The starting design is a nanobody that sits on a largely helical surface of its target, thymidylate kinase.

Target: MQGKFIVFEGIDKAGKRTQAKMLCSHLRKKGLNVIYTEEPSPKNEIGKFIKQWLSGKFEIESGEAITLLYAADRFEHLKREIEPALEKGTHVICDRYFYSTIAYESAIFGVSQEWIRKMHEKARKPDLVIFIDISPEISLARKRERPDDRLEKVELLKKVREAYLKLANEEKFFVLDGNRSKEEIFNDVKKILETLLMKR

Starting design: QVQLQESGGGLVQAGGSLRLSCAASGSNVSIMVMGWYRQAPGKQRELVAVILPVLTVYADSVKGRFTISRDNAKNTVYLQMDSLRPEDTAVYYCNAKRYPSDEEDYWGQGTQVTVSS

Backbone model:
Amino acid sequence: MQGKFIVFEGIDKAGKRTQAKMLCSHLRKKGLNVIYTEEPSPKNEIGKFIKQWLSGKFEIESGEAITLLYAADRFEHLKREIEPALEKGTHVICDRYFYSTIAYESAIFGVSQEWIRKMHEKARKPDLVIFIDISPEISLARKRERPDDRLEKVELLKKVREAYLKLANEEKFFVLDGNRSKEEIFNDVKKILETLLMKR
Amino acid sequence: QVQLQESGGGLVQAGGSLRLSCAASGSNVSIMVMGWYRQAPGKQRELVAVILPVLTVYADSVKGRFTISRDNAKNTVYLQMDSLRPEDTAVYYCNAKRYPSDEEDYWGQGTQVTVSS
Repeated sequence: MQGKFIVFEGIDKAGKRTQAKMLCSHLRKKGLNVIYTEEPSPKNEIGKFIKQWLSGKFEIESGEAITLLYAADRFEHLKREIEPALEKGTHVICDRYFYSTIAYESAIFGVSQEWIRKMHEKARKPDLVIFIDISPEISLARKRERPDDRLEKVELLKKVREAYLKLANEEKFFVLDGNRSKEEIFNDVKKILETLLMKR
Repeated sequence: QVQLQESGGGLVQAGGSLRLSCAASGSNVSIMVMGWYRQAPGKQRELVAVILPVLTVYADSVKGRFTISRDNAKNTVYLQMDSLRPEDTAVYYCNAKRYPSDEEDYWGQGTQVTVSS
């Protein structure tokens, strides 16, 4: 029996990592094999290169170029980590997937969503996607940034959030309100996953 | 190292126009978060306009009167200020932030704009 591939999505500071790690801990206590992972992958050379760009070590002008790098990292991540785990019956909880690339790269660089989808046609589809929805203002507050000082971030994150909400409708994500305590959000996460994993 | 040099400030009559320029070096304006801020005497520095690759943002007080633009070939950002009012009087600062790492702001030295009634 293959493991389940579970993805968390959301804008910056939505609580994805917290919820993903809480879910891993919960499933392990129930005796299941599960791993946490994230993208860009810290374990492969392409993911490390992307992280250098994210930290300001060099510049990339082409949104298409950065989009292709994210896709390349993702296919290595699938091949080296995600798919082998799933084949062994280990569940995979992944913080971000190609839906992040659609939402962010289209909002920031205007990269075609249809092109991004085409480039991922051979990518493993998740069994379940959970989108944790917050407003840009909540995201900035959790970073201890004032929205009035960063109106450009507010507008950019609005575009990203709108892209996520459109994806959620098209791809049938579970949408959770992230403006609640981590325990309240996790109660909903548990219900969703227990239905998925225990129903059989 | 990103460096910013403003120019184009001065004295102008109410209803007039000015164009501010911000010449950048050390990075490309096409991939930076570029902006104009202003500070009037005794007031906090406030956002006027910001330009990103896919959007522009304006403060409500300047919408319809000010236009931010960039010229990638000259590595320069502009603020066209039309229908100027005395309350637009301030020192105007160019600002740049790297993307996606925005941990550091880069600021110009500022240029004075004075609008007489």

Numbering is sequential along each chain, without antibody conventions. The binder's CDR1 reaches target E59 and E61, while CDR2 lies against target I108, F109 and the helix from L151 to K159. CDR3 covers target W53 to S55 and forms salt bridges with target E59, R150 and K153. All structures and binding changes here are computed predictions, not observations.

## Variant 1: positions 101 and 105

With S101->P and D105->H in CDR3, predicted binding comes out far weaker than for the starting design. Binder S101 makes a backbone hydrogen bond with target L54 and rests on S55, whereas binder D105 has no lasting contact. The variant cannot be placed reliably, leaving the cause open.

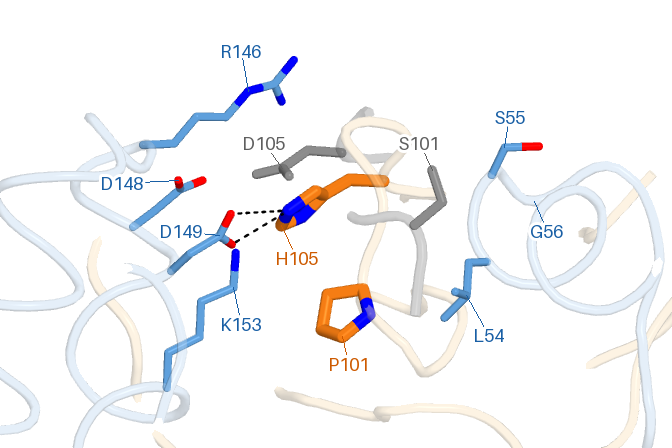
S101->P and D105->H near target L54, S55 and D149, with old side chains gray, new ones orange and target residues blue. In every panel, a dashed line is a polar contact in that particular model; the description keeps to bonds found in a majority of the models.

## Variant 2: positions 52 and 101

The L52->R and S101->P pair severely compromises predicted affinity. Binder L52, in CDR2, lies against target E152, an acid that arginine could in principle complement. No dependable pose emerges to test that idea.

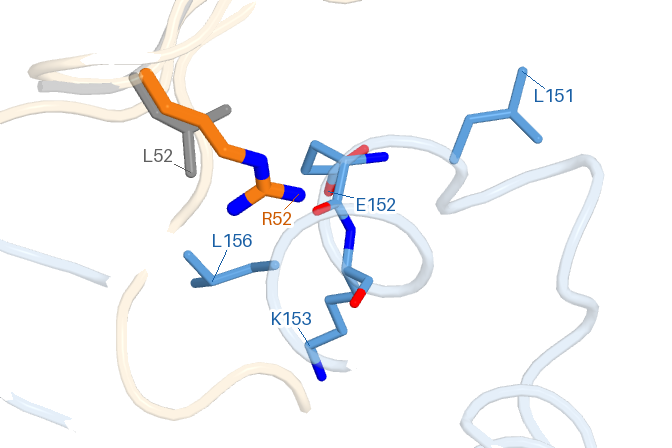
L52->R near target E152, K153 and L156, with the variant laid onto the earlier pose.

## Variant 3: positions 54 and 101

V54->P with S101->G signals a large predicted affinity loss. Binder V54 in CDR2 meets the hydrophobic target residues I108 and F109. Proline restricts a backbone and glycine loosens it, so either might disturb its loop, but the new placement is too uncertain to tell.

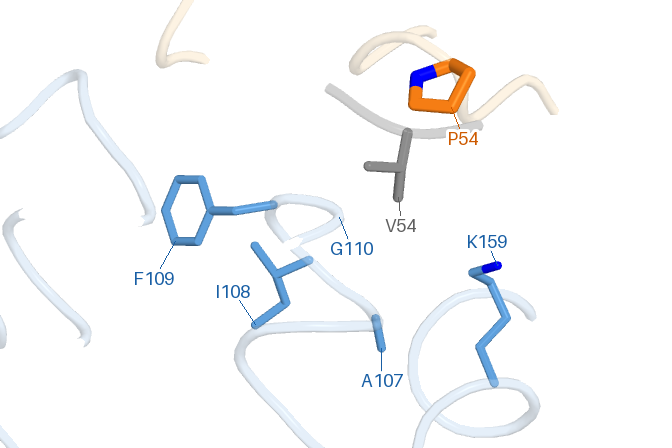
V54->P near target I108 and F109, with the variant laid onto the earlier pose.

## Variant 4: positions 27 and 101

For S27->M with S101->Y, modelled binding worsens sharply, again without a reliable pose. Methionine lacks the hydroxyl that suits binder S27, in CDR1, to hydrogen bonding with target E59. Every variant so far replaces binder S101, suggesting that the starting arrangement depends on it, although none changes it alone.

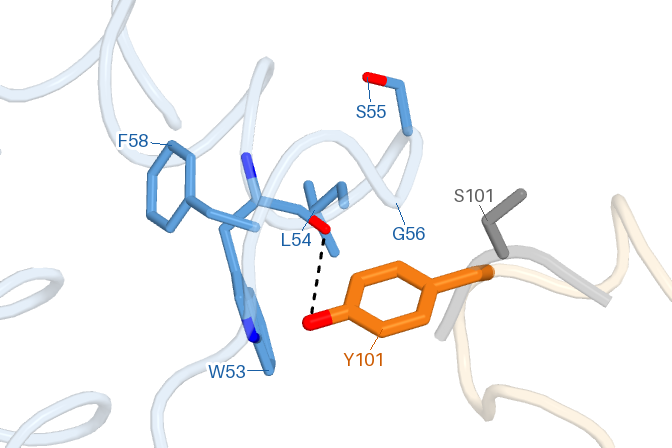
S101->Y near target W53, L54 and S55.

## Variant 5: positions 52 and 102

Given L52->R and D102->E, affinity is expected to increase. Binder R52 forms a salt bridge with target E152 and lies along L156, despite the nearby positive K153. Binder E102 in CDR3 keeps the salt bridge to target K153, gives up the one to R150 and approaches the like-charged E152. In the framework, binder Y37 and R45 gain polar contacts with target D149 and D148, respectively.

Better charge pairing is a plausible explanation, though neither replacement is isolated. Both carry forward.

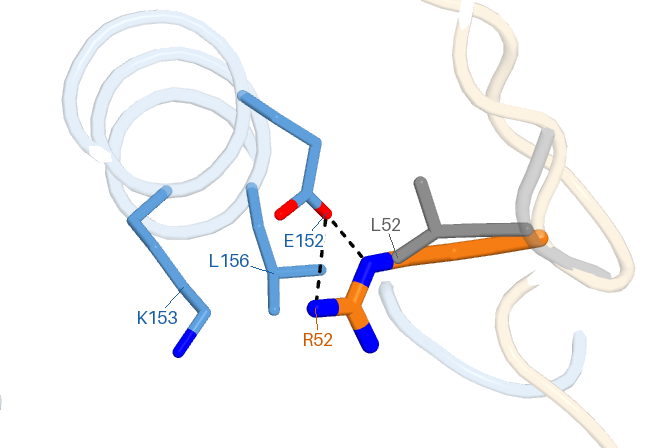
L52->R near target E152, K153 and L156.

## Variant 6: positions 52 and 55

Relative to the best design so far, R52->W and L55->I give a much poorer predicted binder. Tryptophan cannot supply the charge that pairs with target E152, and isoleucine reshapes a CDR2 side chain lying on target E155, L156 and K159. Either could matter, but there is no trustworthy pose to examine.

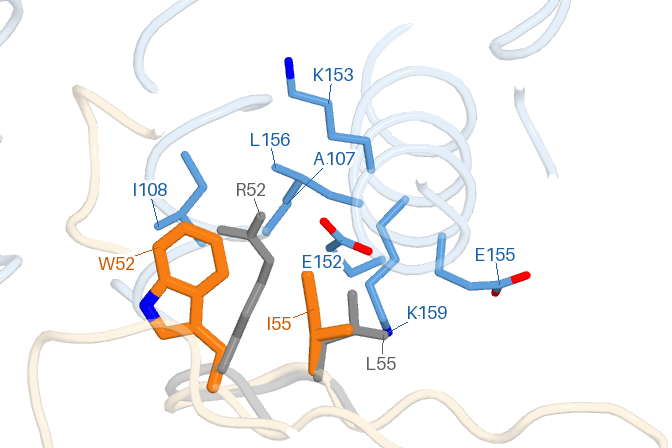
R52->W and L55->I near target E152, E155, L156 and K159.

## Variant 7: positions 54 and 105

With V54->A and D105->H, computed binding comes out stronger. Binder V54 leans on target I108, F109 and G110. Alanine keeps the F109 contact and adds hydrogen bonds involving backbone to target I108 and K159, perhaps because a smaller side chain lets the loop approach.

Binder H105 hydrogen bonds to target D149, a partner that binder Y37 loses, and binder K97 gains a salt bridge with target E152. Both replacements are kept.

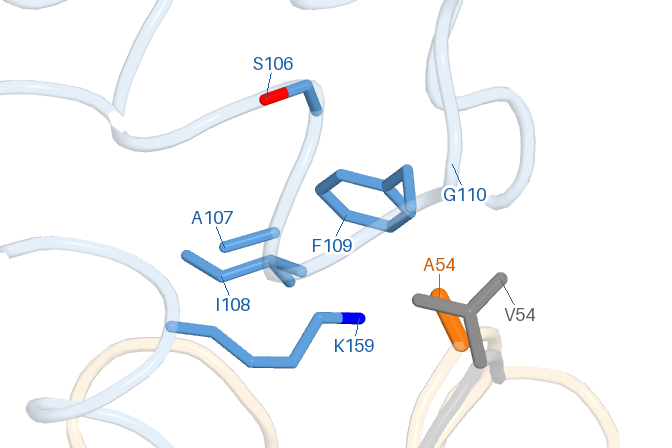
V54->A near target I108, F109 and K159.

## Variant 8: positions 28 and 99

The N28->G and Y99->K pair greatly compromises predicted affinity. Glycine loses the hydrogen bond from binder N28, in CDR1, to target E61. Binder Y99 in CDR3 sits against target W53, I108 and F109, whereas lysine meets target E59 in a different overall pose. An aromatic ring probably suits that hydrophobic patch better than a charge does.

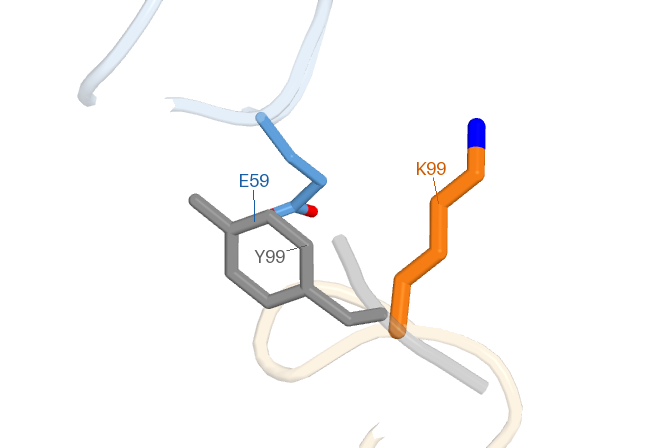
Y99->K near target E59, with the old binder laid onto the new pose.

## Variant 9: positions 52 and 58

R52->N with Y58->N in CDR2 points to a large predicted affinity loss, and the variant finds no reliable placement. Binder Y58 only grazes target L151, while binder R52 pairs with target E152. Short, neutral asparagine cannot reproduce that salt bridge, making position 52 the likelier cause.

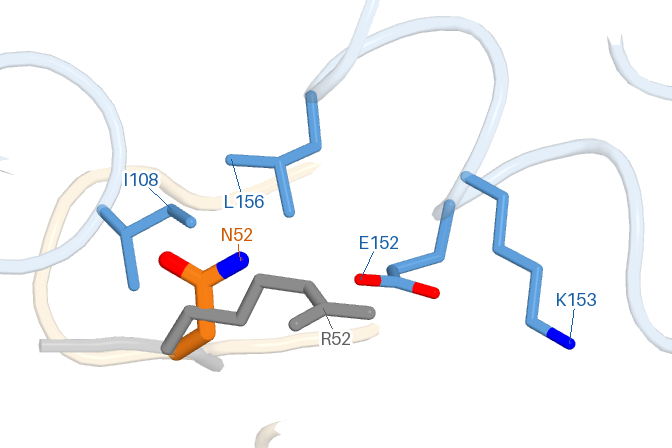
R52->N near target E152, K153 and L156.

## Variant 10: positions 32 and 101

For M32->N with S101->P, modelled binding improves. Binder N32 in CDR1 brushes target F109, where methionine has no stable contact. By now binder S101 only skims target L54 to G56, and proline settles against S55. Binder S30 takes over from I31 at target E59 and E61.

Proline accompanies large losses in variants 1 and 2, so context seems to matter: with the serine's backbone hydrogen bond already gone, replacing it may cost little. Both replacements carry forward.

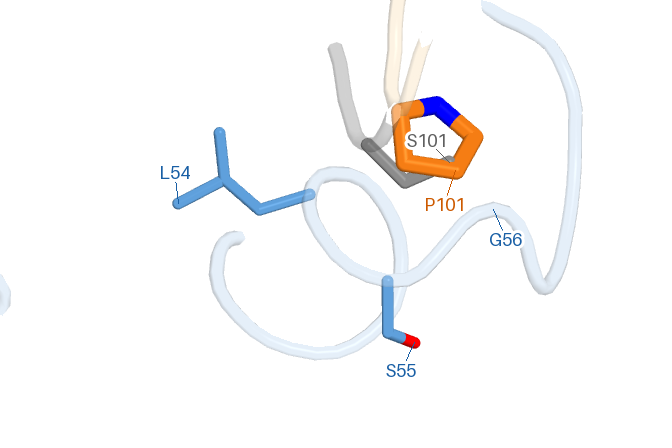
S101->P near target L54, S55 and G56.

## Variant 11: positions 55 and 57

Given L55->I and V57->I in CDR2, affinity is expected to decrease. Binder position 55 trades contact with target L156 for K159, and position 57 loses target L151. Both keep touching charged residues but leave a leucine, suggesting that hydrophobic fit to this helix depends on side-chain shape.

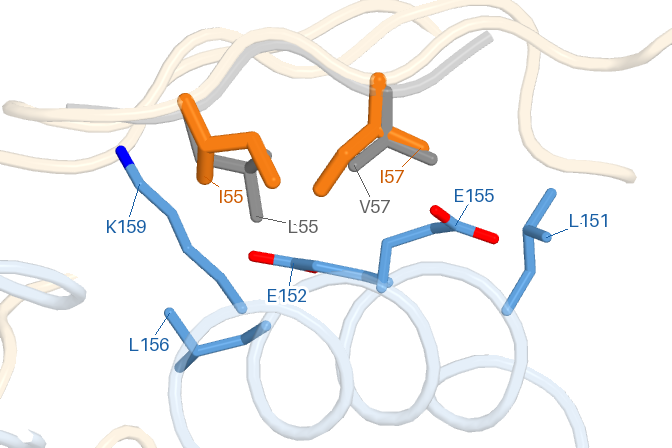
L55->I and V57->I near target L151, E155, L156 and K159.

## Variant 12: positions 98 and 100

Against the best design so far, R98->L and P100->F in CDR3 make a far poorer predicted binder. Binder R98 forms a salt bridge with target E59 and hydrogen bonds to the G56 backbone; leucine does neither. Binder F100 retains proline's contact with target W53 but loses L54. Lost polar anchoring and altered loop shape may both contribute.

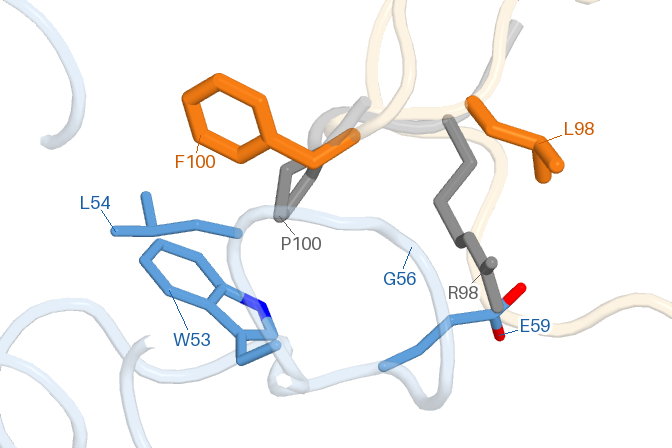
R98->L and P100->F near target W53, L54, G56 and E59.

## Variant 13: positions 33 and 53

With V33->T and P53->K, predicted binding comes out far weaker. Binder position 33 in CDR1 just reaches target E152 either way. In CDR2, binder P53 rests on target F109, which lysine scarcely meets, and neighbouring binder R52 loses its packing against target E152. Proline may both shape this loop and suit the aromatic surface.

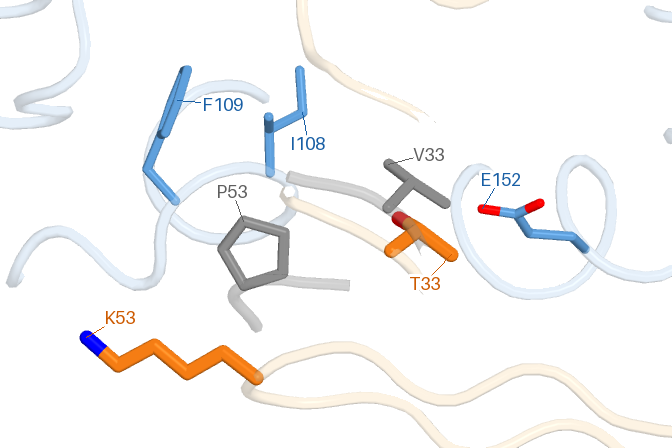
V33->T and P53->K near target I108, F109 and E152.

## Variant 14: positions 30 and 98

The S30->D and R98->K pair strongly compromises computed affinity. Binder S30 hydrogen bonds with target E59 and E61, whereas aspartate puts a negative charge beside both, probably causing repulsion. Binder K98 preserves the salt bridge to target E59 but loses the hydrogen bond to G56, so positive charge alone does not reproduce arginine's contacts.

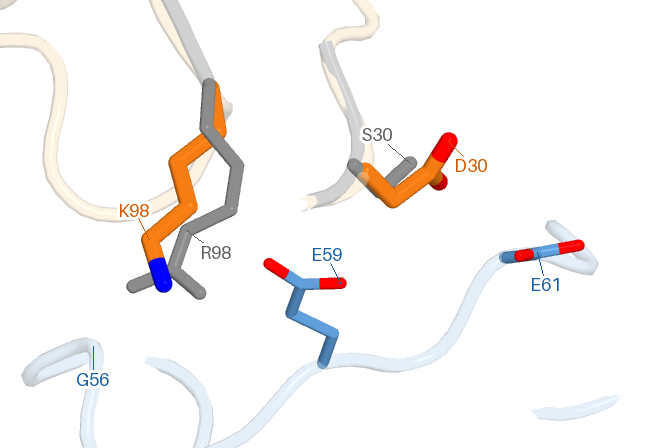
S30->D and R98->K near target G56, E59 and E61.

## Variant 15: positions 33 and 97

V33->I with K97->R signals a predicted affinity gain. Binder I33 remains in marginal contact with target E152. Binder R97 in CDR3 keeps lysine's salt bridge to that residue, though it approaches the positive target K153. Binder L55 and E102 add packing against target K159 and K153, respectively. The edited residues' own contacts do not explain the gain. Both replacements are kept.

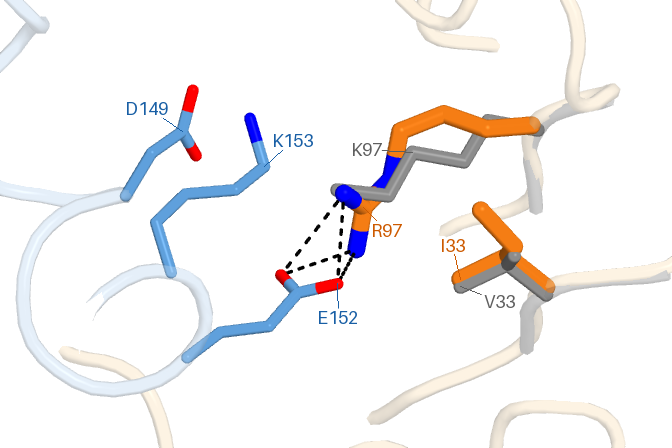
V33->I and K97->R near target D149, E152 and K153.

## The final design

Variant 15 is the best overall, with a confidently modelled interface and far stronger predicted binding than the start. It carries M32->N, V33->I, L52->R, V54->A, K97->R, S101->P, D102->E and D105->H.

Final design: QVQLQESGGGLVQAGGSLRLSCAASGSNVSINIMGWYRQAPGKQRELVAVIRPALTVYADSVKGRFTISRDNAKNTVYLQMDSLRPEDTAVYYCNARRYPPEEEHYWGQGTQVTVSS

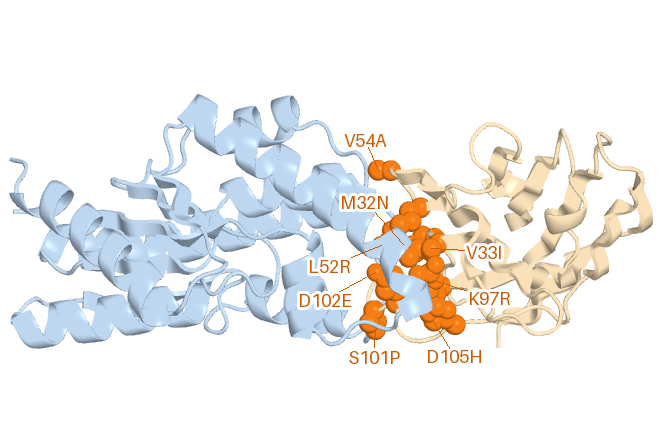
The whole final complex, with the target pale blue, the binder pale orange and side chains that differ from the start as orange spheres.

## What this target wants

Because replacements come in pairs, individual preferences remain inferences. The predictions favor positive side chains facing the target's acids: binder R52 and R97 at target E152, R98 at target E59 and R45 at target D148. Binder E102 complements target K153, and a neutral hydrogen bonder, S30, suits target E59 and E61.

They also favor closely fitted nonpolar contacts. Binder P53, a small A54 and aromatic Y99 cover the target patch around F109, while binder L55 and V57 lie along the helix bearing target L151 and L156. Binder P100 meets target W53 and L54, and P101 fits beside target S55, though only in the later background.

The predictions argue against removing the arginine at binder 52 or 98, placing an acid at 30, putting lysine at 53 or 99, or changing 55 and 57 together to isoleucine.